A tryptophan, set on a helix near a pair of phenylalanines, is the most distinctive residue of the surface considered here. That surface belongs to an SMI1/KNR4 family protein from Gimesia chilikensis, and the binder is a helical miniprotein of 63 residues. All structures and effects on binding described below come from computer prediction, not from laboratory measurement.

Target sequence: MTDNFDYEGYRRTHRAQLQEKFRSPDFAAFAAYYGAKVPNGLKSLYECKDLLAQVTPVEITDARGILEIRGFFPLTQEWIQANSCYHGKYFCFGSGLEVESFLISISRPERIFVDHNSDGTDIEEIPQMSFEKILNQTMKLCQQL

Starting binder sequence: MSNEPMTDEQLNAIQNAVLGIEMPVITEEGIRELERVKEEFQGSTDPAAYLQAIKAAIKKHRR

Structure prediction before any mutation:
């Protein structure tokens, strides 16, 4: 039996629930945990809540190939605490197609990283990637919908 | 951070954050495995370990 789940229909019918999940990003909890203000790129991402609720996956293309962000995590106290495996150095904002996590570095927040196994053991910077590129690609996908 | 046991609300919030992304690709067996993981982590004080267990279950059970 083939799985015929209507993923786009799911997102349409759950749009209000998804928007609610991103409605109130907890920038204060972020600052309290990391000892640093939310980086401007990350703040801009979470202030685009209608965009976050509509778009998955977001394709990221660089010279090495194609990476896809399947979705974004809400900025909540509970999610921030789940990032404790990175010992204050990273915050996971997105999930990939496999099990990879997409991270920002707190000390160099314009740089984007991938944790290939989501356990902190294989973290690699994605060269020439930025939140501006991610936001631009996300907006293109929303315009196509 | 607190050493208090995670509440049902916290366990659900972490799992739902992941499922809000992974629902389209996770198998029904994966969803059942996630329920077993949540039961295993009742009373746990370690949200990072719980998240790692969720991600492992999804890796094992995705299309």
């Amino acid at each position: 039996m083939t799985d015929n789940f209507d993923y786009e229909g799911y997102r349409r019918t759950h749009r209000a629930q998804l928007q609610e999940k991103f409605r109130s990003p907890d920038f204060a909890a972020f600052a309290a945990y990391y000892g640093a203000k939310v980086p401007n790129g990350l703040k801009s991402l979470y202030e685009c809540k209608d965009l976050l609720a509509q778009v998955t996956p977001v394709e990221i293309t660089d010279a090495r190939g194609i990476l896809e962000i399947r979705g974004f995590f809400p900025l909540t106290q509970e999610w921030i605490q789940a990032n404790s495996c990175y010992h204050g150095k990273y915050f996971c904002f997105g999930s990939g197609l496999e099990v990879e996590s997409f991270l920002i570095s707190i000390s160099r927040p314009e740089r984007i990283f991938v944790d290939h196994n989501s356990d902190g053991t294989d973290i690699e910077e994605i060269p020439q990637m930025s939140f501006e590129k991610i936001l631009n690609q996300t907006m293109k996908l929303c315009q196509q919908l | 951070m607190s050493n208090e046991p995670m509440t049902d609300e916290q366990l659900n919030a972490i799992q739902n954050a992941v499922l809000g992304i992974e629902m389209p690709v996770i198998t029904e067996e994966g969803i059942r495995e996630l329920e077993r993981v949540k039961e295993e982590f009742q009373g746990s004080t370690d949200p990072a370990a719980y998240l790692q267990a969720i991600k492992a279950a999804i890796k094992k059970h995705r299309r």

Each variant is compared with the template, meaning the best design so far. The first template is the starting binder, which the model cannot place on the target with confidence.

The model output for Q10R, in the binder's first helix, is essentially unaltered binding. The mutation replaces a neutral amide with a long, positively charged side chain, but the binder's position stays uncertain and no contact can be assigned to either residue. The template is unchanged.

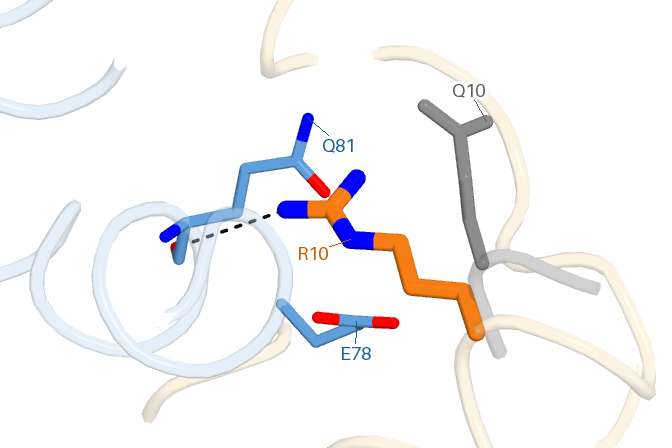
Q10R near target E78 and Q81, with the old side chain in gray, the new one in orange and target residues in blue. Here and below, any dashes link polar atoms that lie close in one sampled model; the description keeps to bonds found in a majority of the models.

As for K59E, in the third helix, the binder is predicted to end up binding worse. The mutation reverses a charge, which might suit this site poorly, although without a reliable complex for either sequence the cause stays open. K59 is retained.

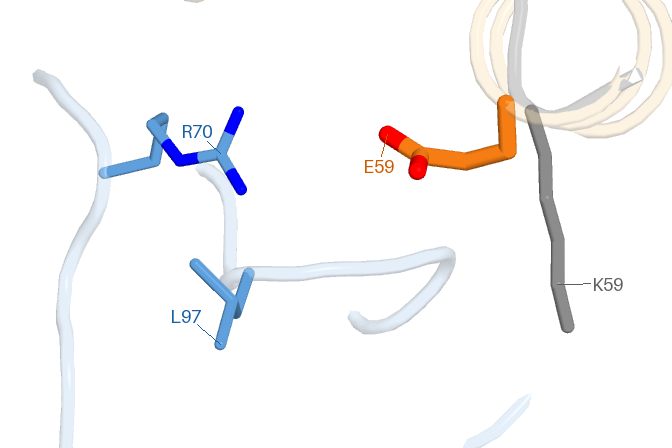
K59E near target R70 and L97, with the old binder laid onto the new pose.

With A48M applied, also in the third helix, predicted binding is roughly maintained. Methionine offers more flexible nonpolar surface than alanine, yet the binder still finds no well-defined position, and the mutation is set aside.

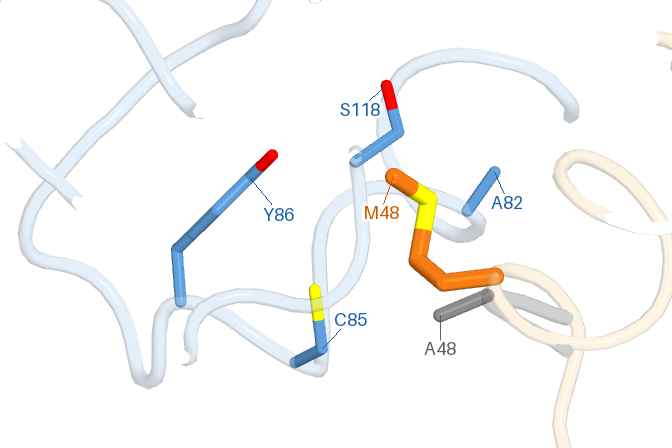
A48M near target A82, C85, Y86 and S118, with the old binder laid onto the new pose.

When I21L is introduced into the first helix of the template, modelled binding holds about steady. The two side chains share size and hydrophobicity and differ in where they branch. Neither gives a trustworthy placement, and isoleucine stays.

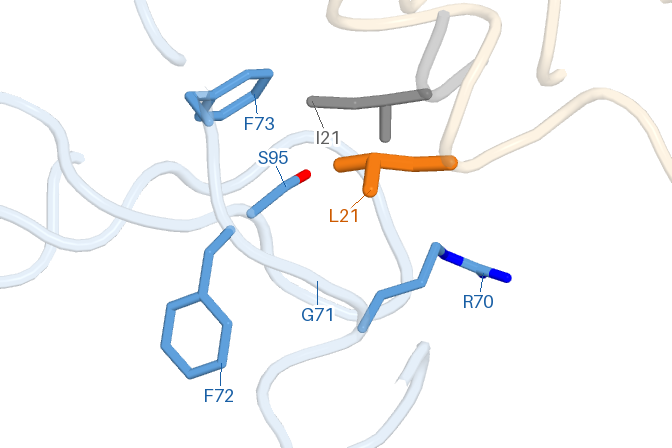
I21L near target R70, G71, F72, F73 and S95.

The model output for I14R with P24V is impaired binding. One mutation puts a charge in place of a hydrophobic side chain in the first helix, and the other removes a proline's backbone constraint at its far end. With the complex unresolved and neither tested alone, the loss cannot be apportioned. Both are dropped.

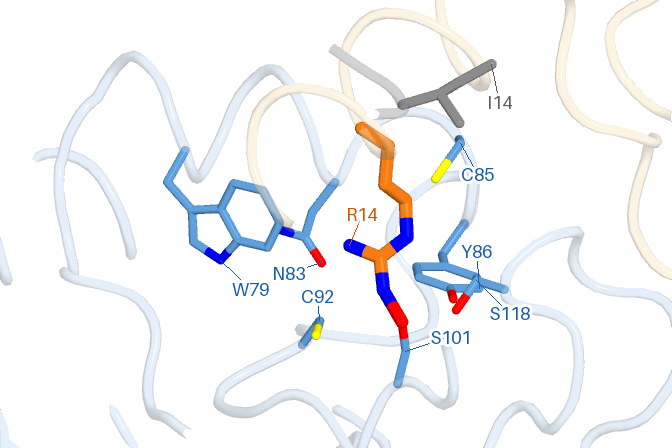
I14R near target W79, N83, C85 and Y86, with the old binder laid onto the new pose.

As for A13L with A48I, the binder is expected to bind about as well as before. The pair adds nonpolar bulk to the first and third helices without settling the binder on the target, and both alanines are kept.

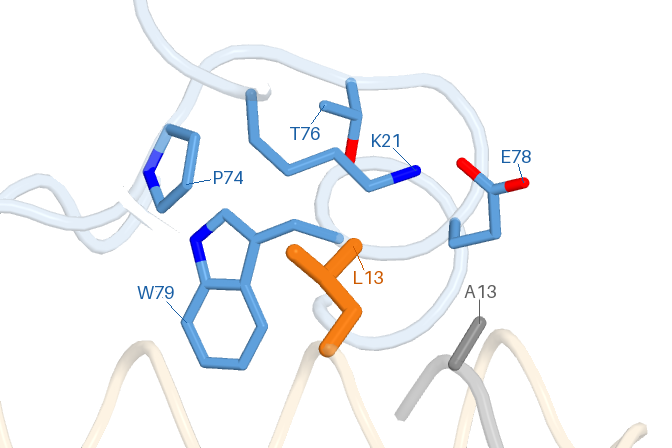
A13L near target K21, P74, E78 and W79.

With Q52L applied in the third helix, computed binding is maintained. Leucine gives up glutamine's ability to form side-chain hydrogen bonds, but the placement is too uncertain before and after to show any consequence. Q52 remains.

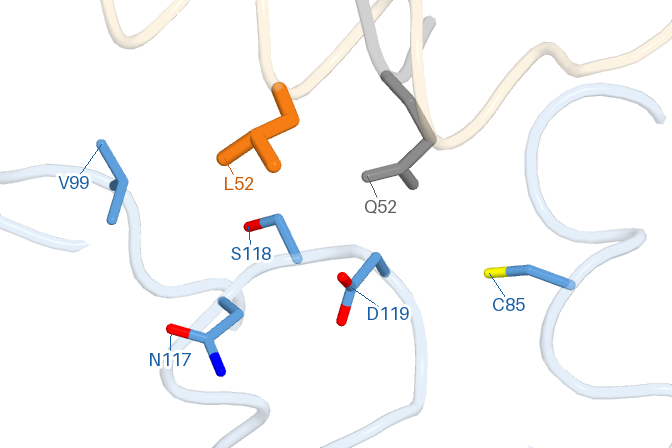
Q52L near target V99, N117, S118 and D119.

When K59F is introduced, predicted binding holds steady. Unlike the template, this variant has an interpretable contact, with the new ring resting against target E98 and V99. That contact brings no clear advantage, so the starting sequence is still the template.

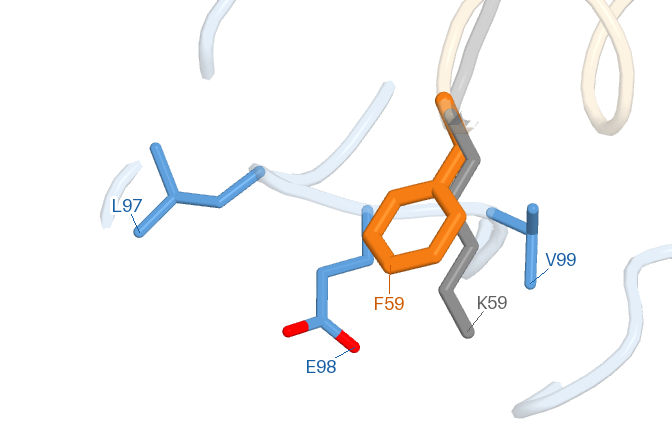
K59F near target L97, E98 and V99, with the old binder laid onto the new pose.

The model output for E22D, in the first helix, is improved binding. Where the glutamate had no dependable position, the aspartate forms a salt bridge with target R70 in a defined complex. The charge is the same and the side chain is one carbon shorter, which suggests that reach or local geometry makes the difference. This variant becomes the template.

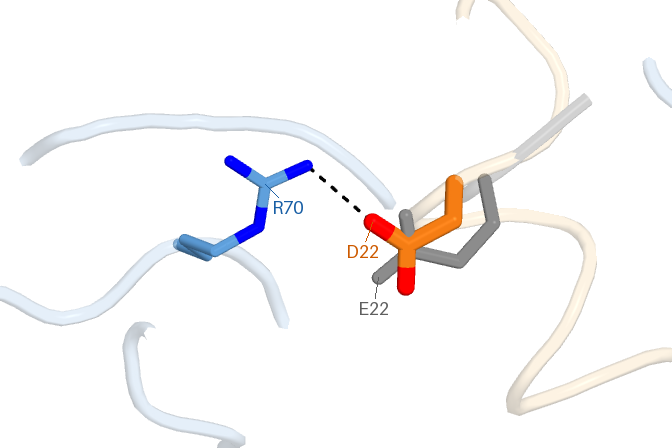
E22D near target R70, with the old binder laid onto the new pose.

As for I21F, the binder ends up binding worse in the prediction. Binder I21 lies against target R70, G71 and F73, whereas phenylalanine keeps only R70 and G71. Binder Q52 gains a hydrogen bond to target D119, but binder A17 leaves target W79, and binder I26 and E28 lose their contacts with target Y7 and F5. The rigid ring probably fits this spot poorly and disturbs the seating of its neighbors. It is not adopted.

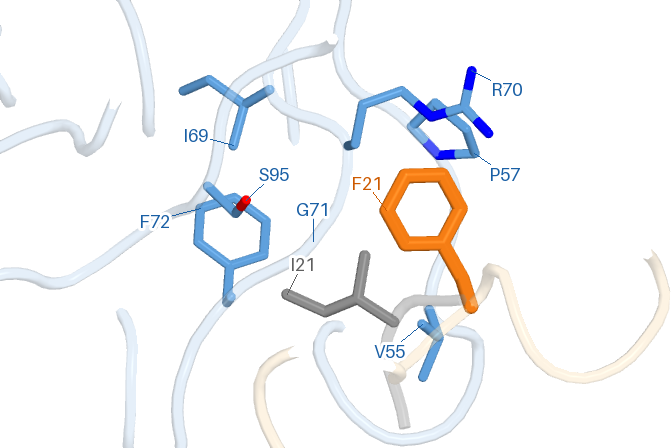
I21F near target R70, G71, F72 and S95.

With R63Y applied at the binder's C-terminus, predicted binding is greatly enhanced. The arginine sat close to target R11, one positive charge beside another, while the tyrosine only grazes target Y7. Relief of repulsion is therefore a likelier explanation than any new grip by the ring.

The first helix also adjusts. Binder N16 gains a hydrogen bond to target Q17, binder V18 moves from target F73 to W79, and binder I21 reaches target F72. Binder M23 and A48 lose contact with target H14 and C85, respectively. The template now carries E22D and R63Y.

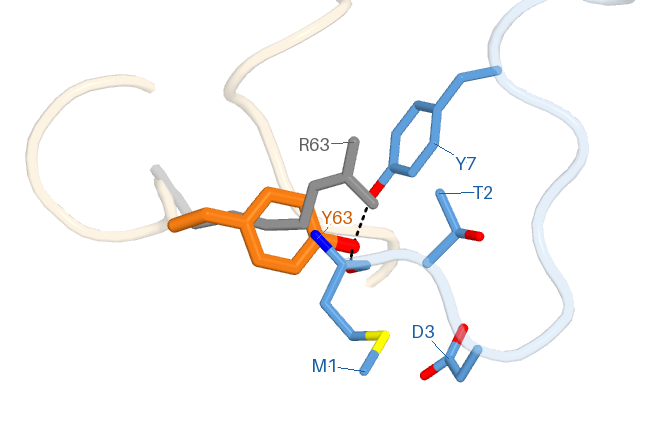
R63Y near target M1, T2, D3 and Y7, with the old binder laid onto the new pose.

When M23V is introduced into the first helix, modelled binding stays about level. Methionine leans on target Y7 and Y10, and the shorter valine on Y10 and R11. Binder Q52 gains a hydrogen bond to the backbone of target S118, while those from binder D22, I26 and K59 to target S95, Y7 and H116 are lost. The position seems to tolerate either nonpolar residue, and M23 is kept.

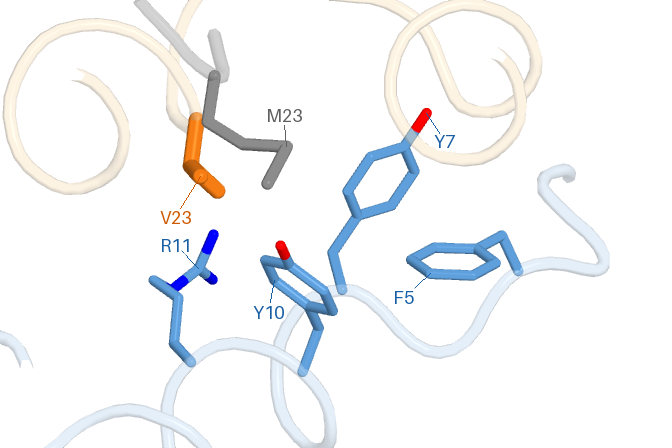
M23V near target F5, Y7, Y10 and R11.

The model output for Q10K with K59L is severely impaired binding. In the template, binder Q10 rests on target E78, and binder K59 lies along target V99 while hydrogen bonding to the backbone of H116 and N117. The variant can no longer be placed reliably. Leucine cannot make those side-chain bonds, a plausible cause, but a contribution from Q10K cannot be excluded. Neither is carried forward.

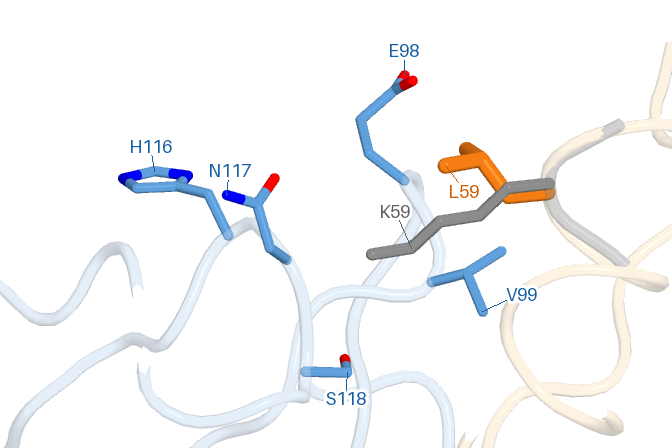
K59L near target V99, H116, N117 and S118, with the variant laid onto the earlier design's pose.

As for I21T, the binder is predicted to bind far worse. Isoleucine covers the target strand from R70 to F73. Threonine, smaller and more polar, touches only G71 and F73, though its backbone forms a hydrogen bond with target R11. Binder D22 and I26 lose their hydrogen bonds to target S95 and Y7, and binder I58 leaves target V99. Together with I21F, this suggests that the spot needs a medium-sized aliphatic side chain, and I21 stays.

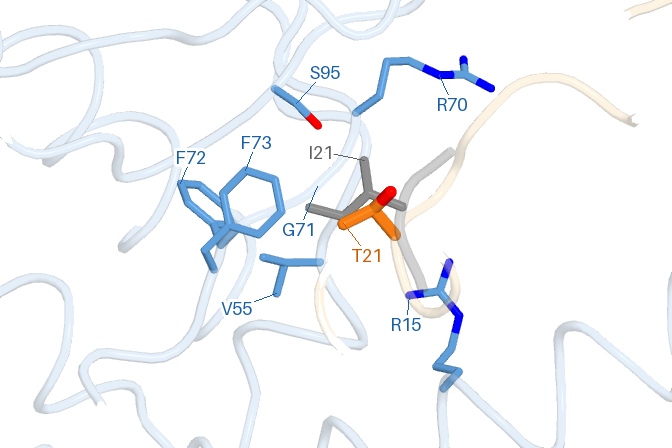
I21T near target R70, G71, F72, F73 and S95.

With A17P and D22H applied together in the first helix, computed binding is enhanced. Binder A17 touched target P74 and W79, and the proline fits against target L18, F73 and P74. Binder D22 by now hydrogen bonds to target S95 instead of pairing with R70. Histidine keeps that bond and adds contact with target V99, so a negative charge appears dispensable here.

Binder Q52 and K55 both gain hydrogen bonds to the backbone of target S118, while binder I21 loses target F72 and binder K59 loses its bond to target H116. Both rings plausibly add useful packing, but neither mutation can be credited alone. The pair enters the template.

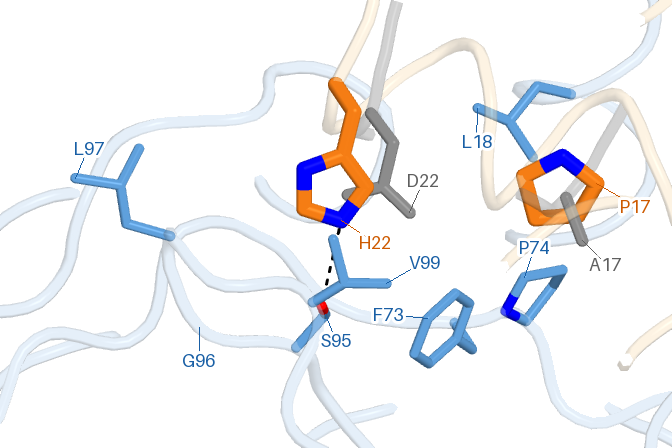
A17P and D22H near target L18, F73, P74, S95 and V99.

When I31L is introduced into the second helix, predicted binding holds steady. Leucine keeps isoleucine's contact with target F5 and extends to Y7, while binder K59 loses its hydrogen bond to the backbone of target N117. Either aliphatic side chain seems adequate beside these aromatic rings, and I31 is retained.

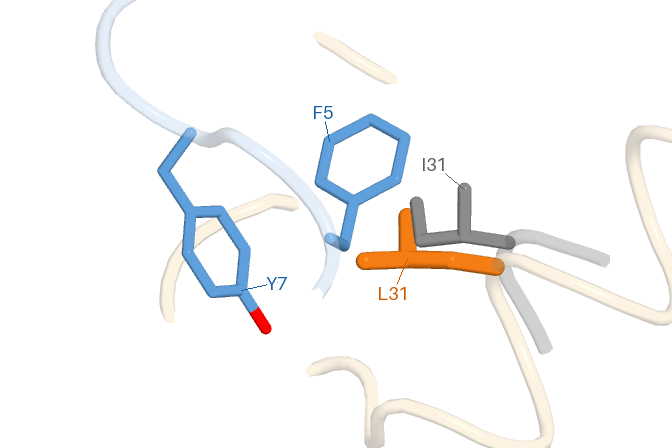
I31L near target F5 and Y7.

The model output for I21R with L51F is strongly impaired binding. Binder I21 sat on target R70, G71, F73 and S95, but in a shifted complex the arginine lies against target R11 and bonds to the backbone of Q54. In the third helix, binder L51 touched target W79 and A82, whereas phenylalanine meets F73, W79 and S118.

Binder M1, S2 and Q10 make new contacts with target Q77, Q81 and E78, but binder A13, I14 and P17 come away from target E78, A82 and P74. A long cation in place of I21 is a likely culprit, given that position's sensitivity, although L51F is not tested separately. Both are rejected.

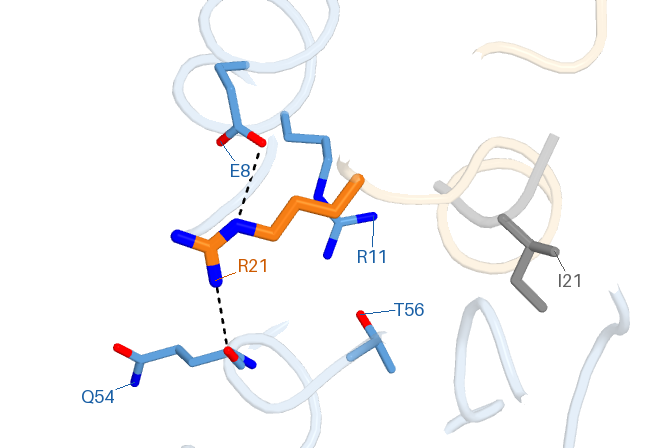
I21R near target E8, R11, Q54 and T56, with the old binder laid onto the new pose.

As for E28H, in the second helix, the binder is expected to bind about as well as before. The glutamate touches target F5 and sits close to the similarly charged D3. Histidine removes that pairing, keeps F5, and adds packing and hydrogen bonds with target Y7. The contacts look more favorable and do not explain the absence of a gain. The template is unchanged.

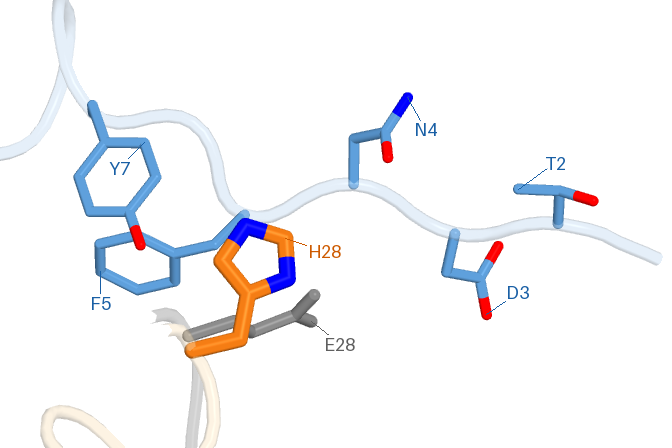
E28H near target D3, F5 and Y7.

The best design overall differs from the start by A17P, E22H (reached through aspartate) and R63Y. It is predicted to bind far better than the starting binder, with a confidently modelled interface.

Final binder sequence: MSNEPMTDEQLNAIQNPVLGIHMPVITEEGIRELERVKEEFQGSTDPAAYLQAIKAAIKKHRY

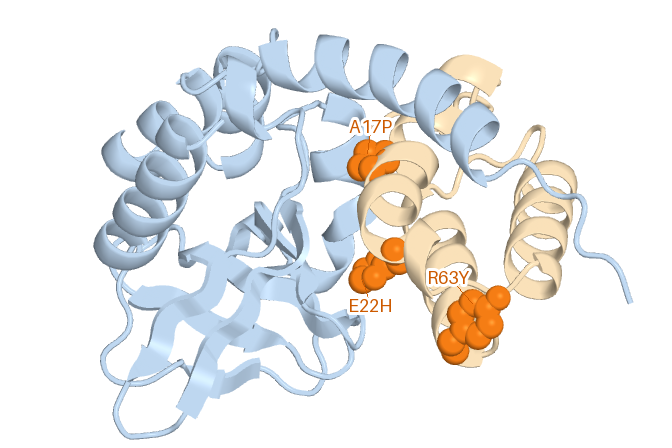
The final complex, with the target in pale blue, the binder in pale orange and the side chains that differ from the start as orange spheres.

For this target, the predictions favor a largely nonpolar first helix. Its best-supported anchor is a medium-sized aliphatic residue, binder I21, on target R70, G71 and F73. Binder P17 fills the space by target L18, F73 and P74, and binder V18 and L51 cover target W79. Position 22 is served by a side chain that can hydrogen bond to target S95, with histidine also reaching V99. Nonpolar residues at binder positions 23 and 31 meet the aromatic group of target F5, Y7 and Y10, with some latitude in shape.

Along the third helix, the favored design uses long hydrogen-bond donors: binder Q52, K55 and K59 engage the backbone of target N117 and S118. The predictions argue against an aromatic or small polar residue at binder position 21, a positive side chain at position 63 near target R11, and glutamate at position 59. Arginine at 21 and leucine at 59 are also suspect, though each appears only alongside another mutation. Extra contacts around target F5 and Y7 do not by themselves bring a predicted gain.